A binder for this site on the universal stress protein from Escherichia had to satisfy two kinds of chemistry at once. A β-strand and its adjoining loop offered backbone groups that need precisely placed hydrogen-bond partners, while the surrounding leucines, isoleucines and valines presented a nonpolar surface. Every structure and outcome described here was computed, and none was measured.

Target sequence: MIYKNIAVAVAGQDDDTILINKARALAEQNDAYLTIIHIDDINEKMGHGIYMPSCEDVIYGIRTHNREHIQKLASDICNKKLKIRIVPGEMPLSLVKVVNEEQCDLLICGHHQSFIHKLLPSCRELINSLSVNILVIPLP

Starting minibinder, 67 residues: SELVILFHRRDDIPAIARVAASHLGRDPREVERAIEEAVREAGASSPGRFLILFDTDRGELRAVTVN

Structure prediction before any mutation:
């Protein structure tokens, strides 16, 4: 069976372009829908139990930048089969929720090569929570 | 660097092999056969999910059952 609903999870990083372009090519080859997913976990990353009101402006700026970045990358894609889901939440649970909501049958993620051995324990929760096939692509 | 593939059933092998081969720039049938061989070596008697690790630097592929 050919994949029909491909998801790609992007982190709001400089190498999102590489991952999105690979996912687009795979979706086109399979004549599949593509959902670009970004889980906005900035509150989790910046939350340390210390409330700082000035952090709200920084968080807003980061979220706006990430949203604009992803939307720009997606604007170059033929839009008949493209969705963008930018969802506040925590990894991996929020990602699992979106993948299930969109009925995806393949999830594409990226990893840095030096990161893979540290990532395997974290990926266990994702692996155990999802019933979809997962392709993790090494990024420069 | 490693391409990591997780799939849940042997019936998924042709589909994931095609996608992996496209990324790797290789023949899909070659990748499919390599995945099938690695799965056979890792545990023909083990049901469950398979993690395929493709070491692009060494051209090596190995399978590990996840459960």
């Amino acid at each position: 069976m050919i994949y029909k609903n491909i998801a790609v999870a992007v982190a709001g990083q400089d190498d999102d372009t590489i991952l999105i372009n690979k996912a687009r090519a795979l979706a086109e080859q399979n004549d599949a829908y593509l959902t670009i997913i970004h889980i906005d976990d900035i509150n989790e990353k910046m939350g340390h139990g210390i409330y700082m009101p000035s952090c709200e402006d920084v968080i807003y700026g980061i979220r706006t930048h990430n949203r604009e970045h992803i939307q720009k990358l997606a604007s170059d894609i033929c839009n008949k089969k493209l969705k963008i889901r930018i969802v506040p939440g925590e990894m991996p649970l929020s990602l699992v929720k979106v993948v299930n909501e969109e009925q995806c049958d393949l999830l594409i993620c990226g990893h840095h090569q030096s990161f893979i051995h540290k990532l395997l324990p974290s990926c266990r929760e994702l692996i155990n929570s999802l019933s979809v096939n997962i392709l993790v692509i090494p990024l420069p | 660097s490693e391409l990591v593939i997780l799939f849940h059933r042997r019936d998924d092998i042709p589909a994931i092999a095609r996608v992996a081969a496209s990324h790797l720039g290789r023949d899909p049938r070659e990748v499919e056969r390599a995945i099938e061989e690695a799965v056979r070596e890792a545990g023909a008697s083990s049901p469950g999910r398979f993690l395929i690790l493709f070491d692009t630097d060494r051209g090596e592929l190995r399978a590990v059952t996840v459960n």

In the starting model, the binder's first strand paired with the target's strand, binder Val4 with target Val136 and binder Leu6 with target Ile134. The binder's first helix lay across target Met1, Tyr3 and Leu26. Each new design was made by mutating the best design so far and was compared with it.

## Design 1: Val4 and Phe7

The first design combined p.Val4Ser and p.Phe7Trp. Besides pairing with target Val136, Val4 rested against it, whereas Phe7 only grazed target Asn133. The modelled interface deteriorated sharply, and no reliable pose emerged. Serine offers less nonpolar surface and favors strands less than valine, but the bulky tryptophan may also have contributed.

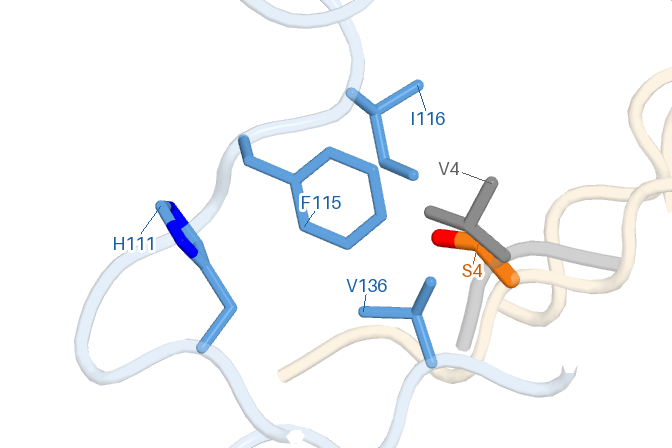
The p.Val4Ser site, with the old side chain gray, the new one orange, and target His111, Phe115, Ile116 and Val136 blue. Dashes in these pictures mark polar contacts in a single prediction; the description keeps to bonds found in a majority of the models.

## Design 2: Leu6 and Phe7

Next, p.Leu6Tyr replaced a side chain lying against target Ile127 and Ile134, and p.Phe7Pro replaced its lightly engaged neighbor. This design came out far behind in the prediction and could not be placed with confidence. Proline lacks an amide hydrogen and could have distorted the pairing strand, although burying tyrosine's hydroxyl might also have been costly.

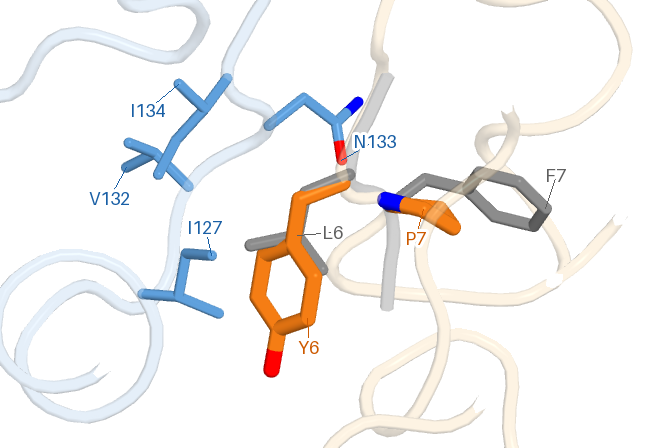
Mutations p.Leu6Tyr and p.Phe7Pro beside target Ile127, Val132, Asn133 and Ile134.

## Design 3: His23

In the binder's helix, p.His23Val changed a residue that touched target Lys22 and Ile137. The modelled interface improved greatly, and the mutation was carried forward. Val23 kept the contact with target Ile137 and met target Leu26. A compact hydrocarbon probably suited these aliphatic neighbors better than a polar imidazole ring.

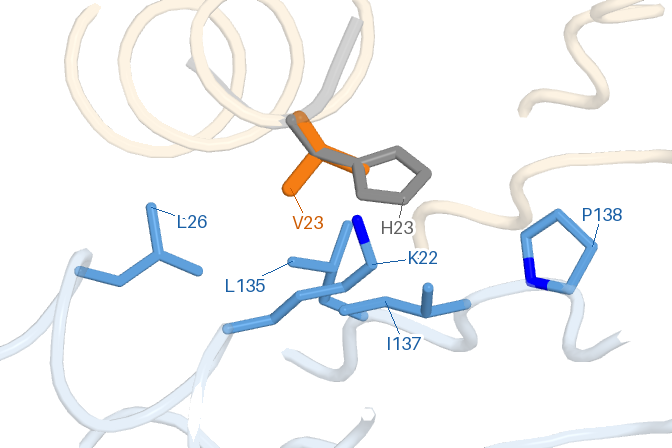
Mutation p.His23Val among target Lys22, Leu26, Leu135, Ile137 and Pro138.

## Design 4: Ile16 and Arg18

Mutations p.Ile16Arg and p.Arg18Lys also fell in the helix. Ile16 brushed target Tyr3, Leu106, Asn133 and Ile134, and Arg18 skimmed target Met1 and Gln29. By the model, the result was much less likely to bind. No dependable pose remained to inspect, but a long, charged arginine may have fitted poorly in the partly nonpolar surroundings of position 16.

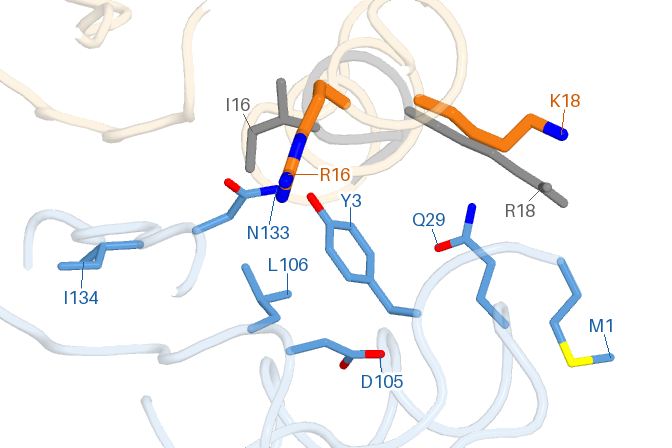
Mutations p.Ile16Arg and p.Arg18Lys, laid onto the earlier pose, near target Met1, Tyr3, Gln29 and Leu106.

## Design 5: Ser22 and Arg49

This design carried p.Ser22Asn and p.Arg49Ile. Ser22 hydrogen-bonded to target Gln29, and the loop residue Arg49 to the backbone of target Ile127 and Leu130. The prediction was essentially unchanged, and neither mutation was kept. Asn22 now leaned on target Leu26 and Ile49 on target Ile127, so packing may have offset the lost hydrogen bonds.

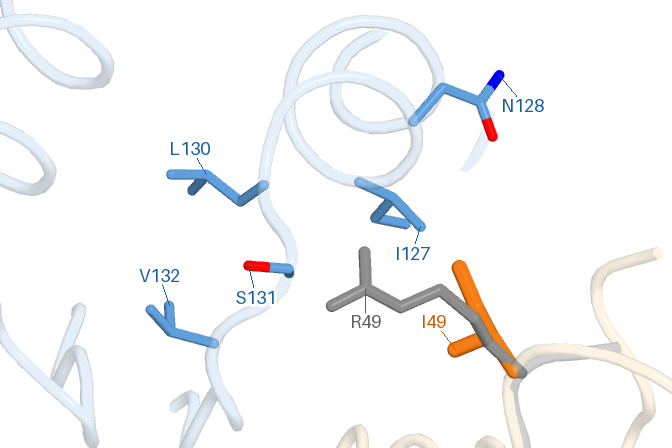
Mutation p.Arg49Ile beside target Ile127, Asn128 and Leu130.

## Design 6: Leu6

On its own, p.Leu6Phe enlarged the strand residue facing target Ile127 and Ile134. It came out about level with the best design so far and was dropped. Phe6 preserved both contacts and the backbone pairing, although binder Arg49 lost its hydrogen bond to target Ile127. An aromatic ring apparently fitted, so ring size alone was unlikely to explain design 2.

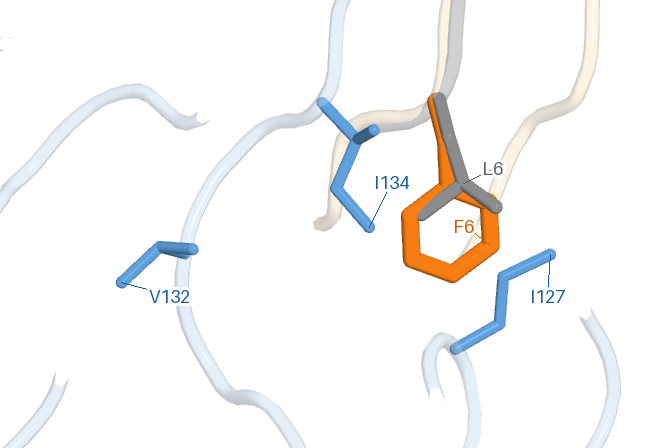
Mutation p.Leu6Phe with target Ile127, Val132 and Ile134.

## Design 7: Val4

With p.Val4Trp, a large ring replaced the valine that lay against target Phe115 and Val136. The modelled interface held roughly steady, and valine stayed. Trp4 maintained the strand pairing and touched target His111, Ile116, Leu119, Leu120 and Val136. The contacts did not explain why this wider reach brought no gain.

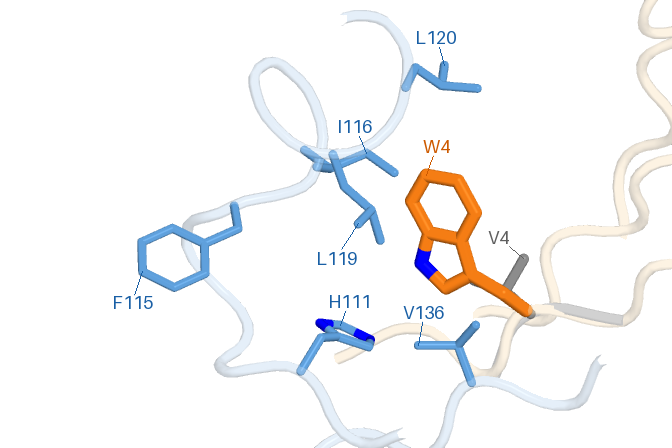
Mutation p.Val4Trp among target His111, Phe115, Ile116, Leu119, Leu120 and Val136.

## Design 8: Leu53

On the binder's second strand, p.Leu53Asn put an amide in place of a leucine touching target Ile116. By the model, binding was about as likely as before, and the mutation was not retained. Asn53 made no consistent target contact, suggesting that the leucine's contact contributed little.

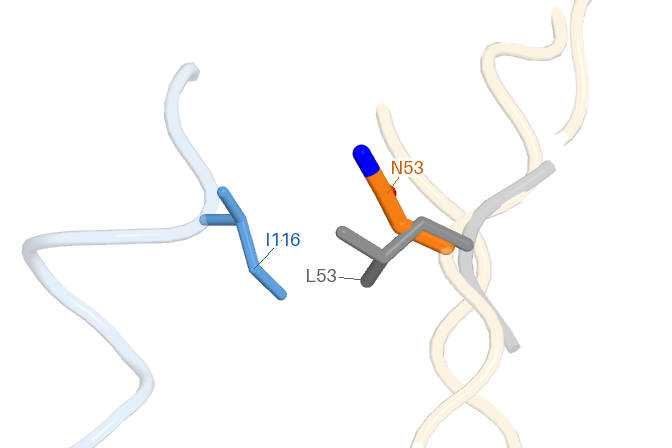
Mutation p.Leu53Asn near target Ile116.

## Design 9: Ser1 and Ile16

Here p.Ser1Val altered the terminal residue resting on target Pro138, and p.Ile16Asn altered the helix residue loosely touching target Tyr3 and its neighbors. The prediction hardly moved, so both were set aside. Val1 still met target Pro138, Asn16 hydrogen-bonded to target Tyr3, and contacts appeared elsewhere with target Leu135 and Asn133. Position 16 seemed to tolerate a small polar group that found a partner.

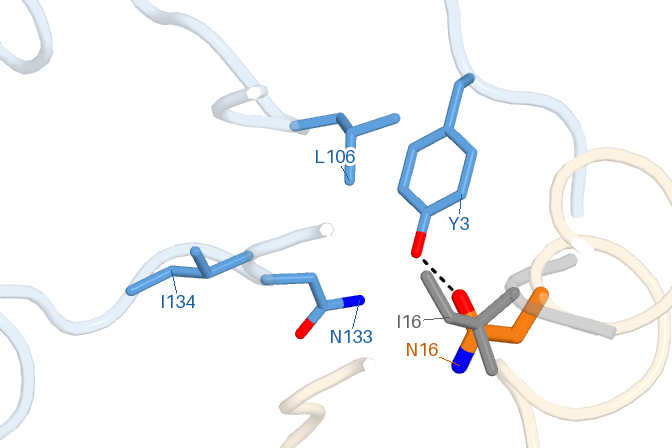
Mutation p.Ile16Asn with target Tyr3, Leu106, Asn133 and Ile134.

## Design 10: Phe7 and Ile16

Mutations p.Phe7His and p.Ile16His changed two residues that each lightly touched target Asn133. The modelled interface deteriorated greatly. His7 remained marginal and His16 pressed against target Asn133, while binder Ser1 lost target Pro138 and binder Glu2 lost its backbone bond to target His111. A rigid ring at position 16 may have disturbed the strand's seating, but the two mutations were not separated.

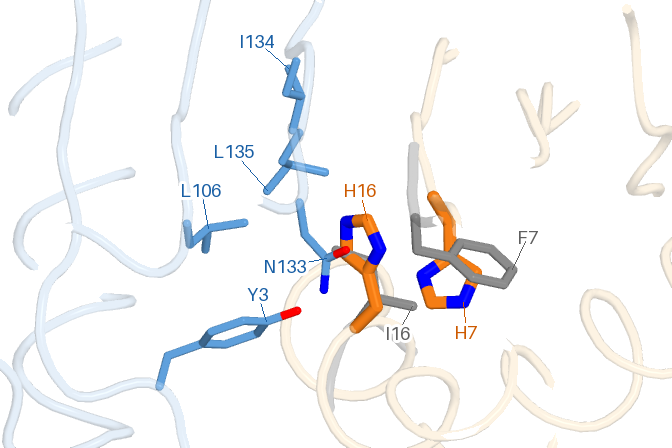
Mutations p.Ile16His and p.Phe7His near target Tyr3, Leu106, Asn133 and Leu135.

## Design 11: Asp12 and Leu53

Two tryptophans entered through p.Asp12Trp and p.Leu53Trp. Asp12, in the helix, sat against target Asn133, and Leu53 against target Ile116. The design fell far behind in the prediction, with no trustworthy pose. Excess bulk at either position was a plausible cause.

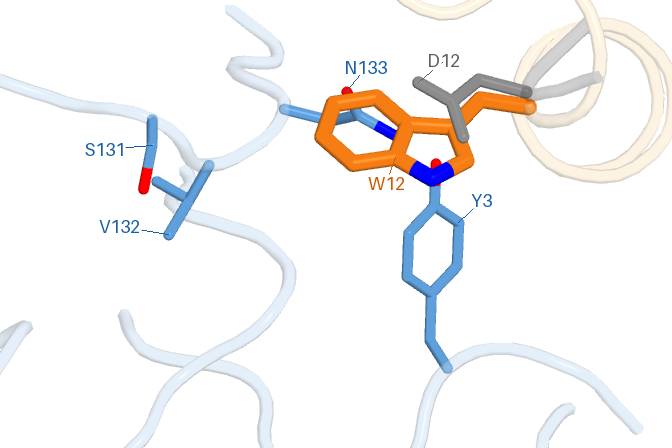
Mutation p.Asp12Trp, laid onto the earlier pose, beside target Tyr3, Ser131, Val132 and Asn133.

## Design 12: Leu3 and Arg18

The next pair was p.Leu3Arg and p.Arg18Gln. Leu3, on the first strand, nestled against target Leu135, Ile137 and Pro138, while Arg18 scarcely reached target Met1 and Gln29. Binding became far less likely, by the model, and the binder's placement was uncertain. A charge on the nonpolar patch was the likelier cause, though not an isolated one.

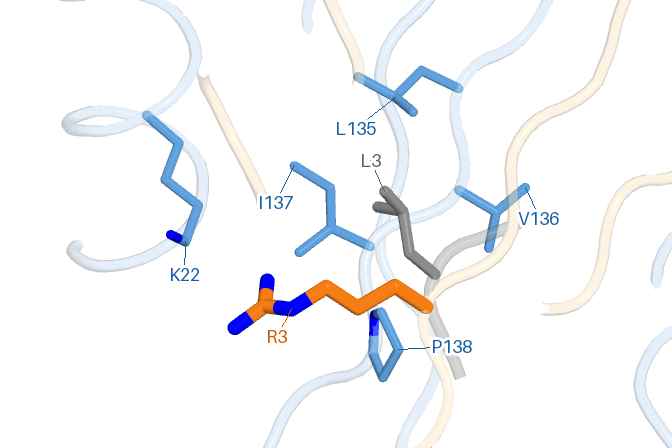
Mutation p.Leu3Arg near target Lys22, Leu135, Ile137 and Pro138.

## Design 13: Glu2

Mutation p.Glu2Asp shortened an acidic side chain by one methylene. Glu2 touched target Ile116 and hydrogen-bonded to its backbone, while its own backbone bonded to target His111. The design came out ahead in the prediction and became the best design so far.

Asp2 kept only the bond to target His111. Farther along, binder Leu6 gained target Cys123, binder Phe7 settled against target Asn133, and binder His8 moved a hydrogen bond from the backbone of target Ser131 to that of Leu130. The local contacts did not explain the gain, which may have reflected a subtle reseating of the strand.

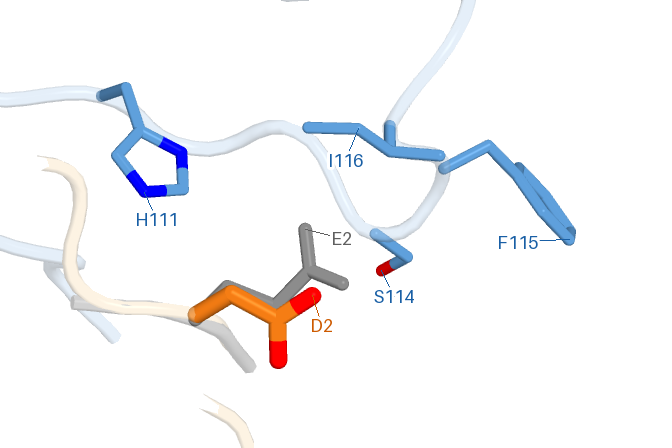
Mutation p.Glu2Asp with target His111, Ser114, Phe115 and Ile116.

## Design 14: Leu3 and Arg49

This design joined p.Leu3Lys to p.Arg49Met. Leu3 still covered target Leu135, Ile137 and Pro138, and Arg49 now touched target Ile127 and hydrogen-bonded to target Asn128. The modelled interface deteriorated severely, leaving no credible pose. Because position 49 had accepted isoleucine, suspicion fell mainly on the positive charge at position 3, as in design 12.

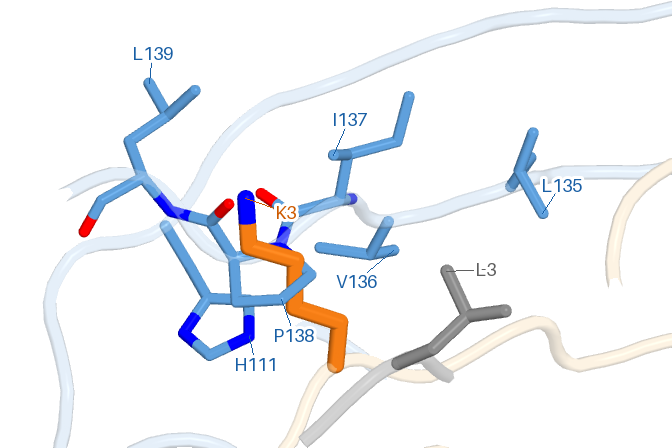
Mutation p.Leu3Lys, laid onto the earlier pose, near target Leu135, Ile137 and Pro138.

## Design 15: His8 and Ala15

Mutations p.His8Met and p.Ala15Val came together. His8, in the loop after the first strand, touched target Ile127, Ser131 and Val132 and hydrogen-bonded to the backbone of target Leu130 and Val132. Ala15 faced target Met1 and Tyr3 from the helix. The prediction put this design far behind.

Val15 kept alanine's partners, but Met8 merely grazed target Asn133, and the pose shifted. Binder Ile5 now paired with target Val136, and binder Leu3 left target Leu135 and Ile137. Methionine's inability to donate side-chain hydrogen bonds may have released the loop, although valine's extra bulk could also have moved the helix.

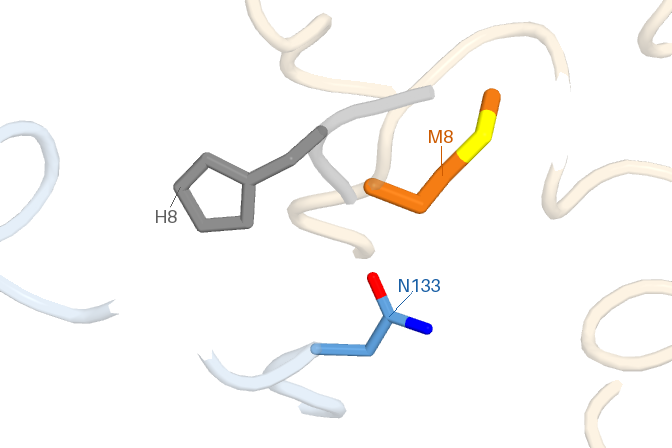
Mutation p.His8Met near target Asn133, with the old binder laid onto the new pose.

## Design 16: Phe7 and His8

Mutation p.Phe7Leu replaced the ring resting on target Asn133, and p.His8Gln replaced the histidine bonded to target Leu130 and Val132. By the model, this design was more likely to bind, and both mutations were kept.

Gln8 hydrogen-bonded to the backbone of target Ile127, Leu130 and Val132, and through its own backbone to target Asn133, while Leu7 made only glancing contacts. Among other changes, binder Leu6 gained target Leu126 and binder Leu3 lost target Ile137. A flexible amide plausibly matched the target loop better than imidazole, but the credit belonged to the pair.

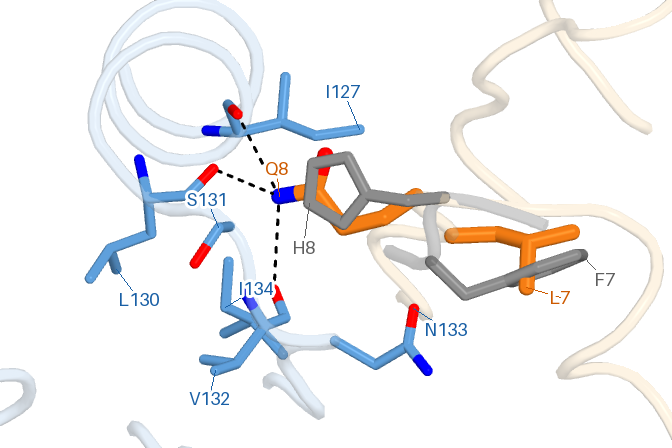
Mutations p.His8Gln and p.Phe7Leu beside target Ile127, Leu130, Ser131, Val132 and Asn133.

## What the predictions favored

Design 16 was the best overall. Carrying p.Glu2Asp, p.Phe7Leu, p.His8Gln and p.His23Val, it came out far ahead of the start, with a confidently predicted interface.

Final sequence: SDLVILLQRRDDIPAIARVAASVLGRDPREVERAIEEAVREAGASSPGRFLILFDTDRGELRAVTVN

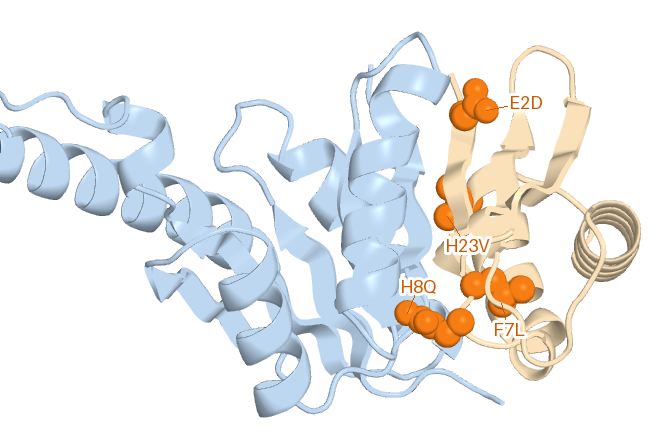
The final complex, with the target pale blue, the binder pale orange and the side chains that differ from the start as orange spheres.

The predictions favored a binder strand paired with target Ile134 and Val136 and bearing nonpolar side chains at positions 3, 4 and 6. Larger rings at 4 or 6 were tolerated without benefit. At the strand's ends, aspartate was preferred to glutamate at position 2, and glutamine at 8, accompanied by leucine at 7, supplied hydrogen bonds to the target's loop backbone. On the binder's helix, compact nonpolar residues at 15, 16, 19 and 23 covered target Tyr3, Leu26 and Ile137, with valine at 23 giving the clearest single gain.

The warnings were less certain, because each came from paired mutations. The predictions argued against positive charge at binder position 3, serine at 4, proline within the pairing strand, loss of side-chain hydrogen bonding at 8, arginine or histidine at 16, and tryptophans together at 12 and 53.